The target, a polyketide cyclase from Actinomycetota: MPELPSDADIACPASTIFDIIIDLKGEGRWLSESSAFKGTVEISTDPVQLGTTYREPGPIGVRNGVVTEFDPPTRITFDQPMTLKWHLGTLGVVLRYTLTPCDGGTHVHRVCTLTVPSHLALLKPIFVRSFRVESARTLAALKAYADRLGHDDATGASQP

The starting design, a minibinder of 63 residues: MKELFKNMLDMLDEVNRLLKKEYGSLSDEELREMGIDPGDYPDFMPEYKEVYKKVKKLYDEAS

Structure prediction before any mutation:
Amino acid sequence: MPELPSDADIACPASTIFDIIIDLKGEGRWLSESSAFKGTVEISTDPVQLGTTYREPGPIGVRNGVVTEFDPPTRITFDQPMTLKWHLGTLGVVLRYTLTPCDGGTHVHRVCTLTVPSHLALLKPIFVRSFRVESARTLAALKAYADRLGHDDATGASQP
Amino acid sequence: MKELFKNMLDMLDEVNRLLKKEYGSLSDEELREMGIDPGDYPDFMPEYKEVYKKVKKLYDEAS
């Protein structure tokens, strides 16, 4: 069961980063489409909370997700199994974010956990590589967006 | 089992096509602009070739 961690230090408070992560409707503002990611639709509640469901369509398969852990501003878990095309079945996918204060901002620890069913074991290296690439892209995009917001607040802000 | 392996080969063909289309012609700088570290986007072909060969062998043997 591969775990694919990504880590970034982001120059923003945890609450601001958490608000970006849970804004599934506004996801396209910071995460562009790719061949693997076509946005998030059919979001059941706004704002996002424990039990919110959503769908991520894609060319290889569709992820049907649910928020299974929700502890703002420090922890959120998305359980989003991917139903593959070609009648290949379902790949387990769990995304967990942990946000911890650090000097000058927040450390984001994001873990993508894959569960590859036994009948697909031969394909495991392909799935691991593909999810590692998308995980890196996602966290880099989050960091770039959130760092810009943190900078704008610092340069223009009078804090209460 | 033959059908399963056929379906795996079809998926592998599409994955390869998508990755080559999306990332195969991008410069290192273009990858960075998309948030992808060029060092984290390896040449997919060696792993892909080995997996494809294994599945193809099983597909051929299942007939």
């Amino acid at each position: 069961m591969p775990e694919l961690p990504s880590d970034a230090d982001i120059a923003c408070p945890a609450s601001t980063i958490f608000d970006i992560i849970i804004d599934l409707k506004g996801e396209g503002r910071w995460l562009s489409e790719s061949s693997a990611f076509k946005g998030t639709v059919e979001i059941s509640t706004d704002p996002v909370q424990l039990g919110t469901t959503y769908r991520e369509p894609g060319p290889i398969g569709v992820r049907n997700g649910v928020v299974t852990e929700f502890d703002p501003p420090t922890r959120i878990t998305f359980d989003q199994p991917m139903t593959l095309k070609w009648h290949l079945g379902t790949l387990g996918v769990v995304l967990r974010y942990t946000l911890t204060p650090c000097d000058g901002g927040t450390h984001v620890h994001r873990v993508c956990t894959l569960t590859v069913p036994s009948h697909l074991a031969l394909l495991k290296p392909i799935f691991v590589r593909s999810f590692r690439v998308e995980s890196a892209r996602t966290l880099a995009a989050l960091k770039a967006y959130a760092d810009r917001l943190g900078h704008d607040d610092a340069t223009g802000a009078s804090q209460p | 089992m033959k059908e399963l392996f056929k379906n795996m080969l079809d998926m592998l063909d599409e994955v390869n096509r998508l990755l080559k289309k999306e990332y195969g012609s991008l410069s290192d700088e273009e990858l960075r602009e998309m948030g992808i570290d060029p060092g984290d986007y390896p040449d997919f072909m060696p792993e892909y070739k080995e997996v494809y060969k294994k599945v193809k062998k099983l597909y051929d043997e299942a007939s």

The site was largely hydrophobic. Target loops supplied P59, I60, W86, L88 and L120, with the polar S34 and S35 nearby, while a helical stretch supplied L122, L123, P125, I126, F127, V133 and the charged R129.

The binder's first helix laid M8, M11, L12 and L18 against this surface. Its third helix set V51 and V55 against the target's helical stretch and paired E47 with target R129. Every structure and binding outcome described here came from computational prediction, not from measurement. Each variant was made from, and compared with, the best design so far, called the reference.

## Variant 1: N7F

N7F left the ranking about where it was. In the binder's first helix, N7 had hydrogen-bonded to the backbone of target W86 and rested against W86 and L88. Phenylalanine kept both neighbours but lost the bond, so added nonpolar surface may have offset the loss.

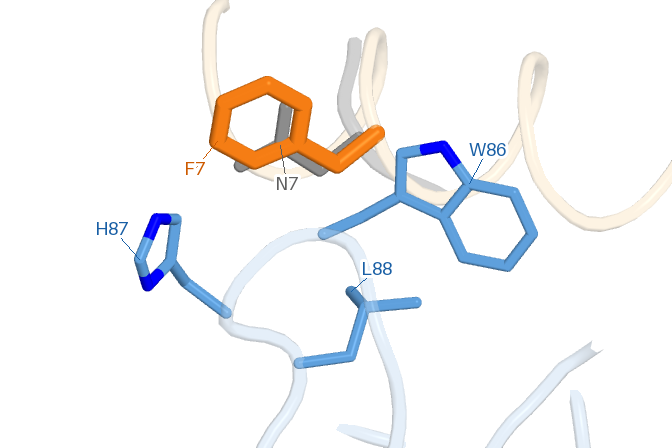
N7F beside target W86, H87 and L88, with the old side chain gray, the new one orange and target residues blue. The close-ups each come from a single predicted structure, whose polar contacts are dashed; the text counts only contacts that most of the models share.

## Variant 2: M34K, I36V, E47D

With M34K, I36V and E47D, the design was about as likely to bind, by the model. Binder position 34 still only grazed target R137, the smaller V36 still reached target V133, and D47 preserved the salt bridge to target R129. Binder L18 lost contact with target S35, at no evident net cost.

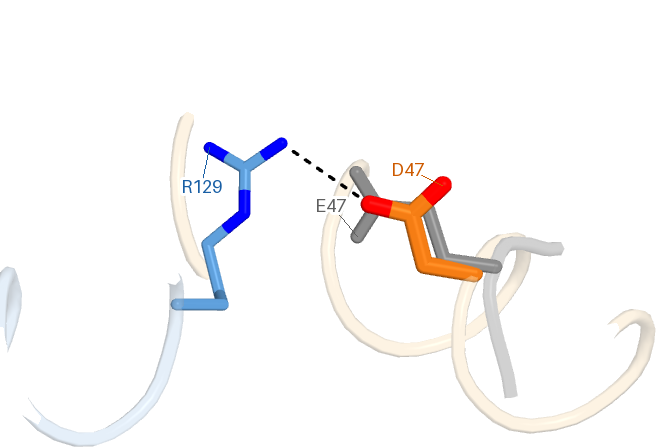
E47D and target R129.

## Variant 3: D10V, M34Y, F44Q

D10V, M34Y and F44Q together ranked level with the reference. Valine lay against target W86 as the aspartate had. In the binder's second helix, Y34 met target A136 where methionine had brushed R137, and position 44 had no steady partner before or after.

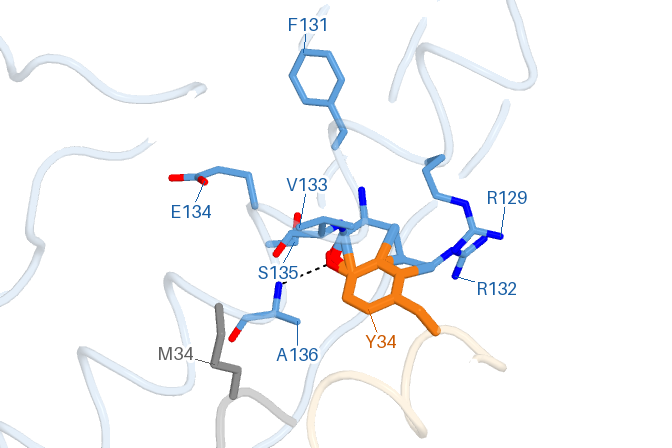
M34Y, with the old binder laid onto the new pose, near target R129, V133 and A136.

## Variant 4: N7D, M11F, Y23F

Combining N7D, M11F and Y23F gave neither a better nor a poorer predicted binder. Binder M11 sat among target I60, W86, L88, L123 and F127, and phenylalanine kept these while adding I126. However, D7 lost the hydrogen bond to target W86, and F23 only skimmed target V133. A gain and a loss may have cancelled.

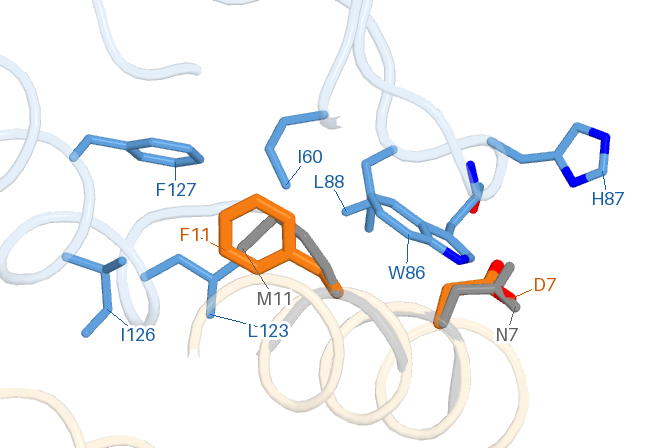
M11F and N7D among target I60, W86, L88, L123, I126 and F127.

## Variant 5: L4V, G35F, E47W

The variant carrying L4V, G35F and E47W ranked worse. Tryptophan exchanged the salt bridge to target R129 for contact with P125 and I126. In the binder's loop, F35 reached target V133, while V4 stayed peripheral. Elsewhere, binder L18, E22 and V51 lost target S35, S34 and L123, respectively. The missing charge pair or displacement by the bulky rings could each have contributed.

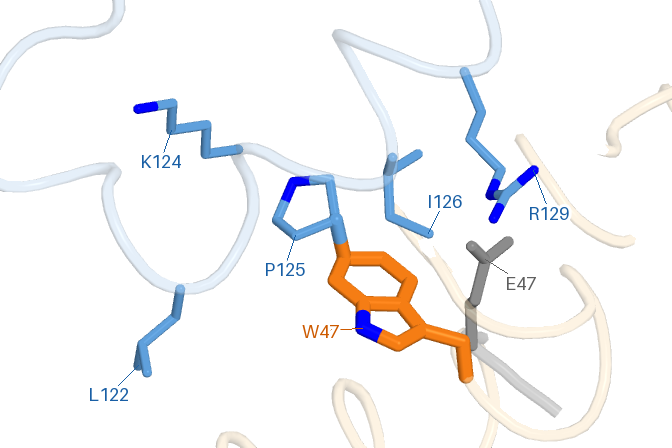
E47W with target L122, K124, P125, I126 and R129.

## Variant 6: E22T

E22T made no real difference to the ranking. Threonine, late in the first helix, lay against target S34 and S35 just as glutamate had, suggesting that these small polar residues needed neither a long partner nor a charged one.

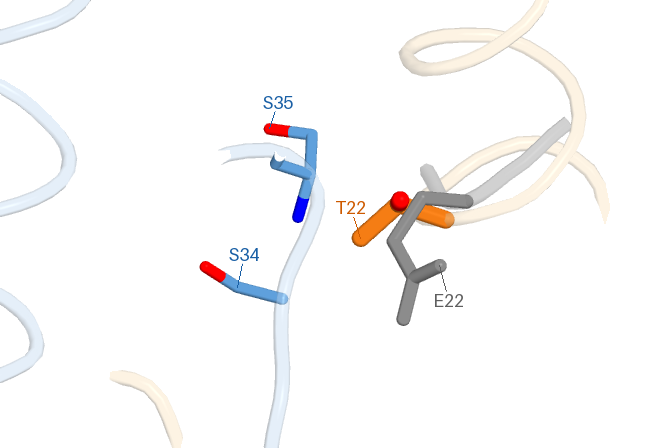
E22T beside target S34 and S35.

## Variant 7: E14P, I36V, Y41F

E14P, I36V and Y41F produced a far poorer predicted binder. Binder E14 had touched target I60 and W86, and proline kept only W86. Target V133 lost its steady contact with binder position 36 and was barely reached by F41. Proline lacks the backbone hydrogen that a helix needs, making distortion of the first helix a plausible cause, though it was not tested alone.

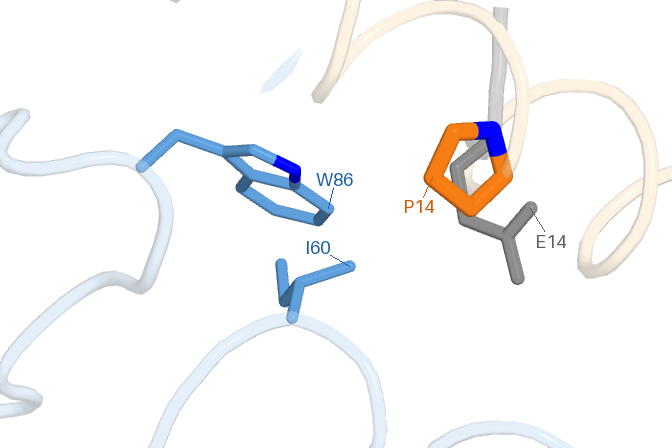
E14P with target I60 and W86.

## Variant 8: V55K

V55K alone made the design far less likely to bind, by the model. In the third helix, V55 had rested against target L122; with lysine there, the binder could not be placed reliably. A long, charged side chain probably suited this hydrophobic contact badly.

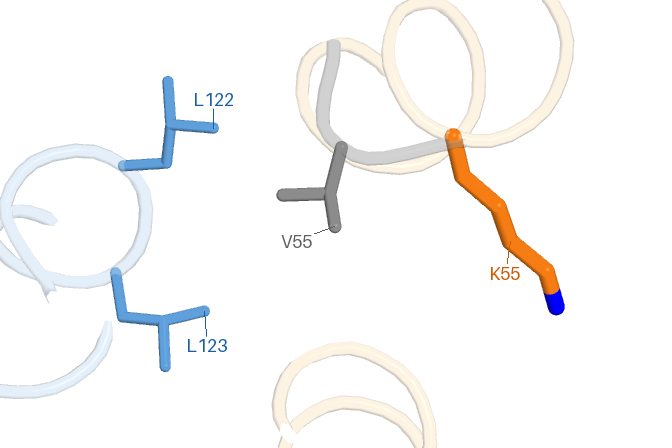
V55K near target L122 and L123.

## Variant 9: D10I, M11W, V55E

D10I, M11W and V55E ranked far lower than the reference. The contacts alone did not explain this. Binder W11 added target L84, I126 and a hydrogen bond to the backbone of I60, while I10 stayed on target W86, and binder L4 and M34 gained contacts too. E55 remained against target L122, so a charge at 55 was again a suspect, although crowding by tryptophan could not be excluded.

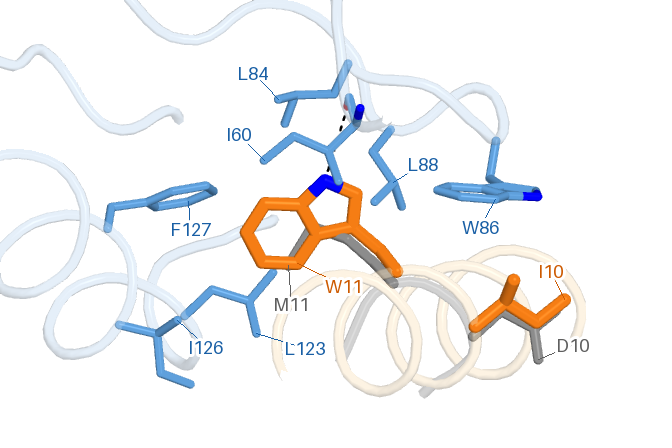
M11W and D10I among target I60, L84, W86, L88, L123, I126 and F127.

## Variant 10: D10M

D10M ranked about the same, and the starting design remained the reference. Methionine leaned on target W86 as aspartate had, without finding new partners. Together with the earlier valine, this suggested that a more hydrophobic residue offered little here.

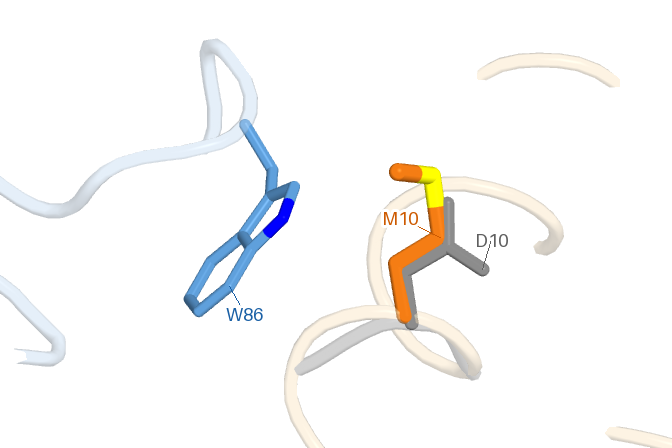
D10M against target W86.

## Variant 11: P42Y

P42Y gave a better predicted binder and was carried forward into the new reference. Neither residue at this position, early in the third helix, touched the target steadily, so direct contact did not explain the gain. Replacing proline may have let the helix settle differently. Consistent with that, binder D40 formed a salt bridge with target R129 in the new reference.

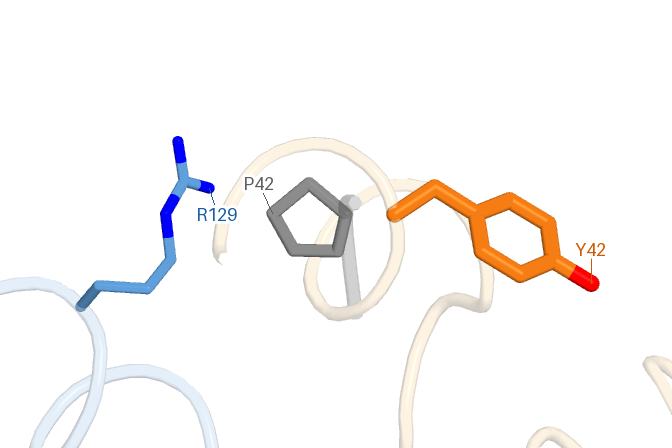
P42Y shown with target R129.

## Variant 12: Y23F, E47D, V51P

Adding Y23F, E47D and V51P lowered the ranking. Binder V51 had nestled against target L123, P125 and I126, whereas proline reached only I126, and binder M11 also lost target L123. D47 kept its salt bridge, and F23 gave up only faint contacts with target E134 and R137. Proline within the third helix seemed the likeliest cause, since the other edits had appeared in neutral variants.

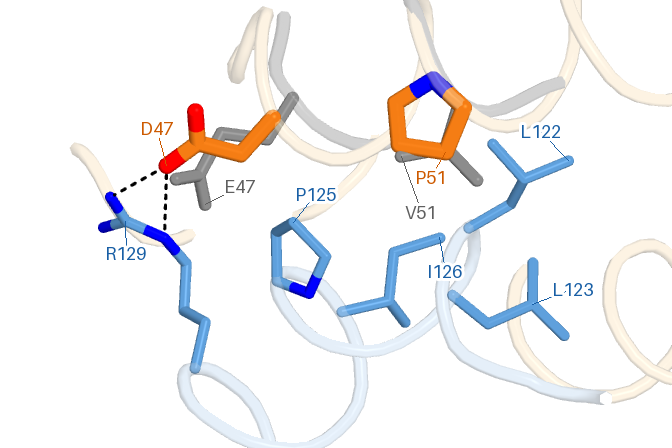
V51P and E47D with target L122, L123, P125, I126 and R129.

## Variant 13: N7I, D40I, D43W

With N7I, D40I and D43W, the design ranked far worse. I7 lost the hydrogen bond to target W86, I40 lost the salt bridge to target R129, and W43 found no steady partner. Binder F5 and L58 gained target L122, but D10, M11 and L12 lost target W86, I60 and I126, respectively. Removing several polar anchors at once may have let the binder slide.

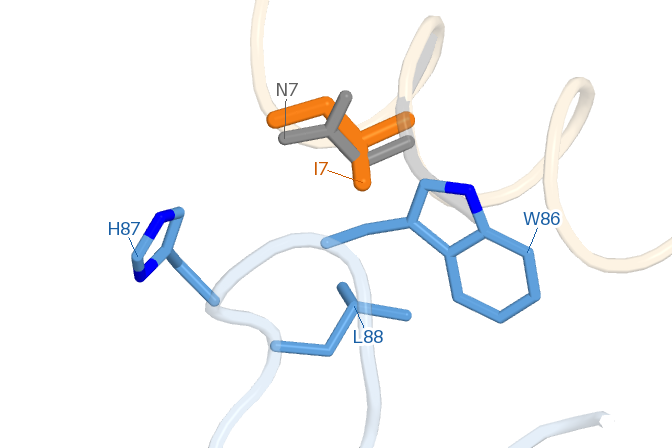
N7I beside target W86, H87 and L88.

## Variant 14: I36V

On its own, I36V yielded a comparable predicted binder and was not kept. In this reference, the loop isoleucine touched target V133 and R137. Valine, one carbon smaller, retained only V133, so the R137 contact appeared dispensable.

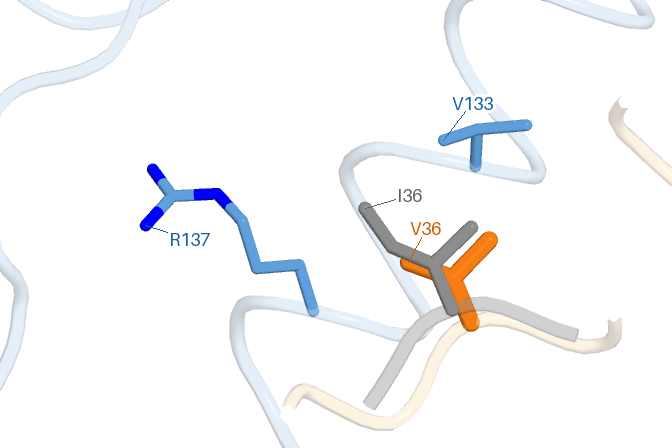
I36V with target V133 and R137.

## Variant 15: N7Y, M11G, L12F

N7Y, M11G and L12F left the design far less likely to bind, by the model. No dependable bound arrangement emerged. Previously, N7 had bonded to target W86, M11 had filled the hydrophobic patch, and L12 had met target L123 and I126. Glycine removes the side chain and tends to weaken helices, which probably mattered, though the new aromatic rings may also have interfered.

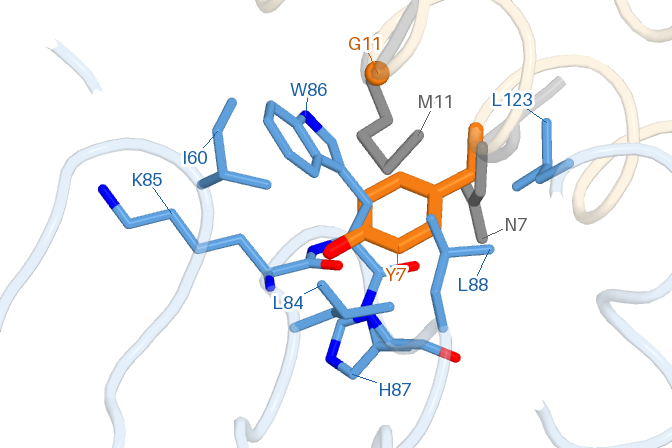
N7Y and M11G, with the variant laid onto the earlier design's pose, near target I60, W86, L88 and L123.

## Variant 16: L18F

L18F ranked much like the reference. The first-helix leucine had touched target S35, P59 and I60. Phenylalanine kept S35 and P59 but not I60, which also lost contact with binder E14 and V15. The larger ring seemed tolerated without offering an advantage.

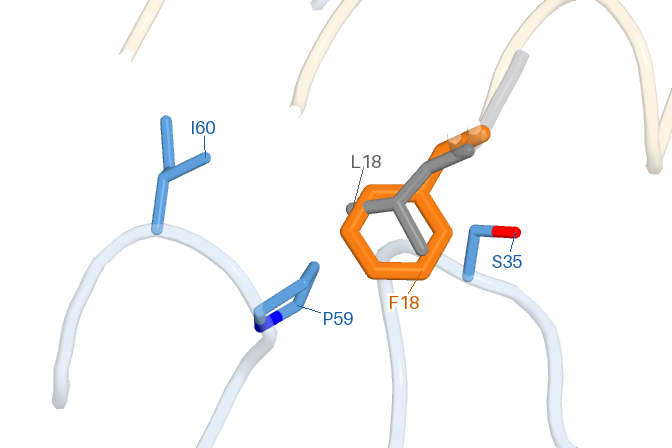
L18F with target S35, P59 and I60.

## Variant 17: M11F, L19M, L31I

M11F, L19M and L31I ranked higher, and all three entered the reference. F11 kept methionine's partners and added target I126, plausibly a good use of a flat ring among aliphatic and aromatic residues. M19 only grazed target V133, and position 31 still had no steady target contact.

Elsewhere, target I126 gained binder V15 and lost binder Y48, while binder D43 formed a salt bridge with target R129. No single edit could take the credit, particularly as M11F had brought no net gain with different companions in variant 4.

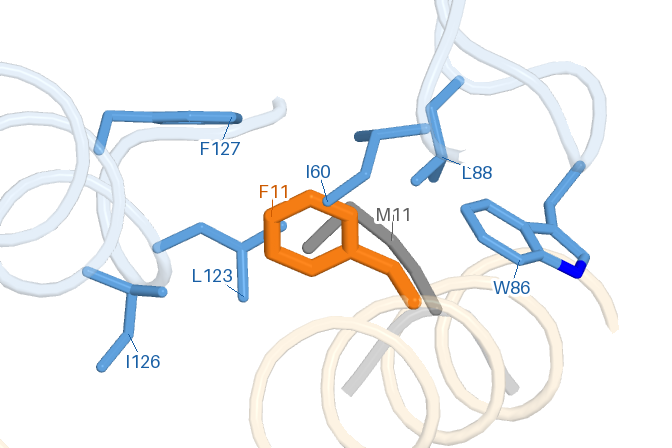
M11F among target I60, W86, L88, L123, I126 and F127.

## Variant 18: E22D, D43L, E47D

E22D, D43L and E47D made a poorer predicted binder. D22 kept glutamate's hydrogen bonds to target S35 but no longer reached S34. D47 remained paired with target R129, whereas L43 touched that arginine without being able to form a salt bridge. Losing the charge at 43 was a plausible explanation.

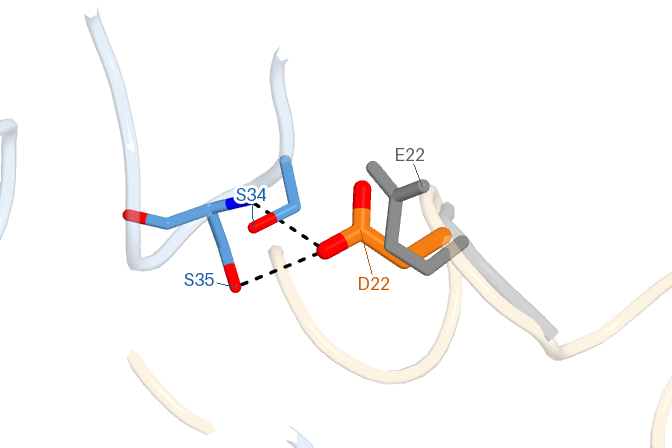
E22D beside target S34 and S35.

## Variant 19: E22D, I36V, E47D

E22D, I36V and E47D ranked about even with the reference, which stayed in place. D22 again bonded to target S35 and lost S34, and it now lay near the like-charged target E134. V36 and D47 kept their partners, and binder D40 gained target R132. This variant shared two edits with the previous one but retained D43, strengthening the inference that D43L had caused that decline.

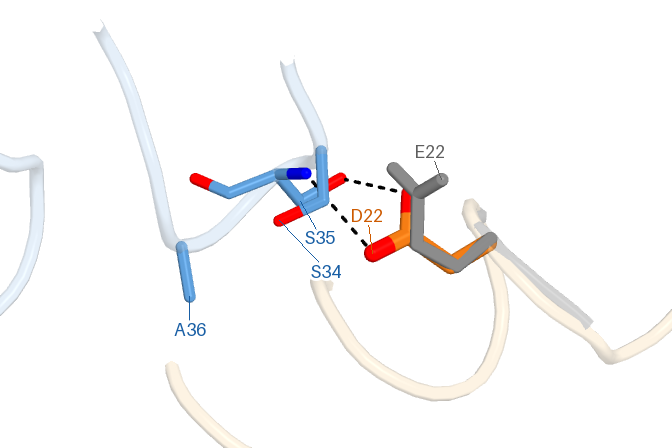
E22D with target S34, S35 and A36.

## The final design

The overall best was variant 17: MKELFKNMLDFLDEVNRLMKKEYGSLSDEEIREMGIDPGDYYDFMPEYKEVYKKVKKLYDEAS

It carried M11F, L19M, L31I and P42Y, ranked far better than the starting design, and had a confidently predicted interface.

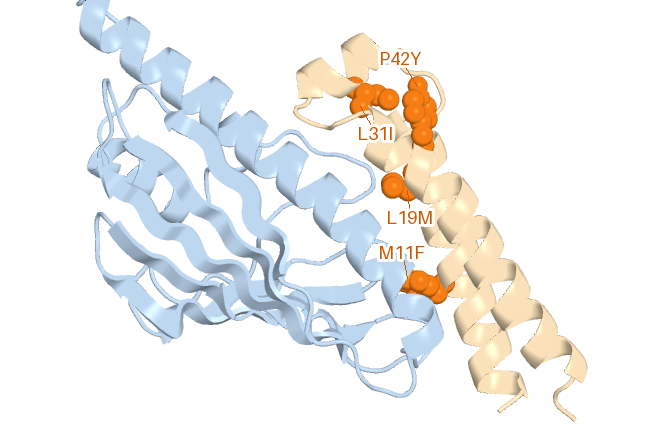
The whole final complex, with the target pale blue, the binder pale orange and side chains that differ from the start as orange spheres.

## What this target wants

The predictions favored a hydrophobic face on the binder's first helix. At its centre, F11 lay among target I60, W86, L88, L123, I126 and F127, supported by binder M8, L12, V15 and L18. Polar residues flanked it, with N7 bonding to the backbone of target W86 and E22 to target S35, although both binder positions accepted some substitution, as did 10 and 36.

On the third helix, the favored pattern was small hydrophobic side chains at 51 and 55, facing target L122, L123, P125 and I126, and acidic ones at 40, 43 and 47 around target R129. Either aspartate or glutamate served at 47. Tyrosine in place of proline at binder position 42 was the only improvement traced to a single edit, despite making no steady target contact.

The predictions argued most directly against a charge at binder position 55. From variants with combined edits, they also cautioned against proline at 14 or 51, glycine at 11, and replacing the acids around target R129 with hydrophobic residues.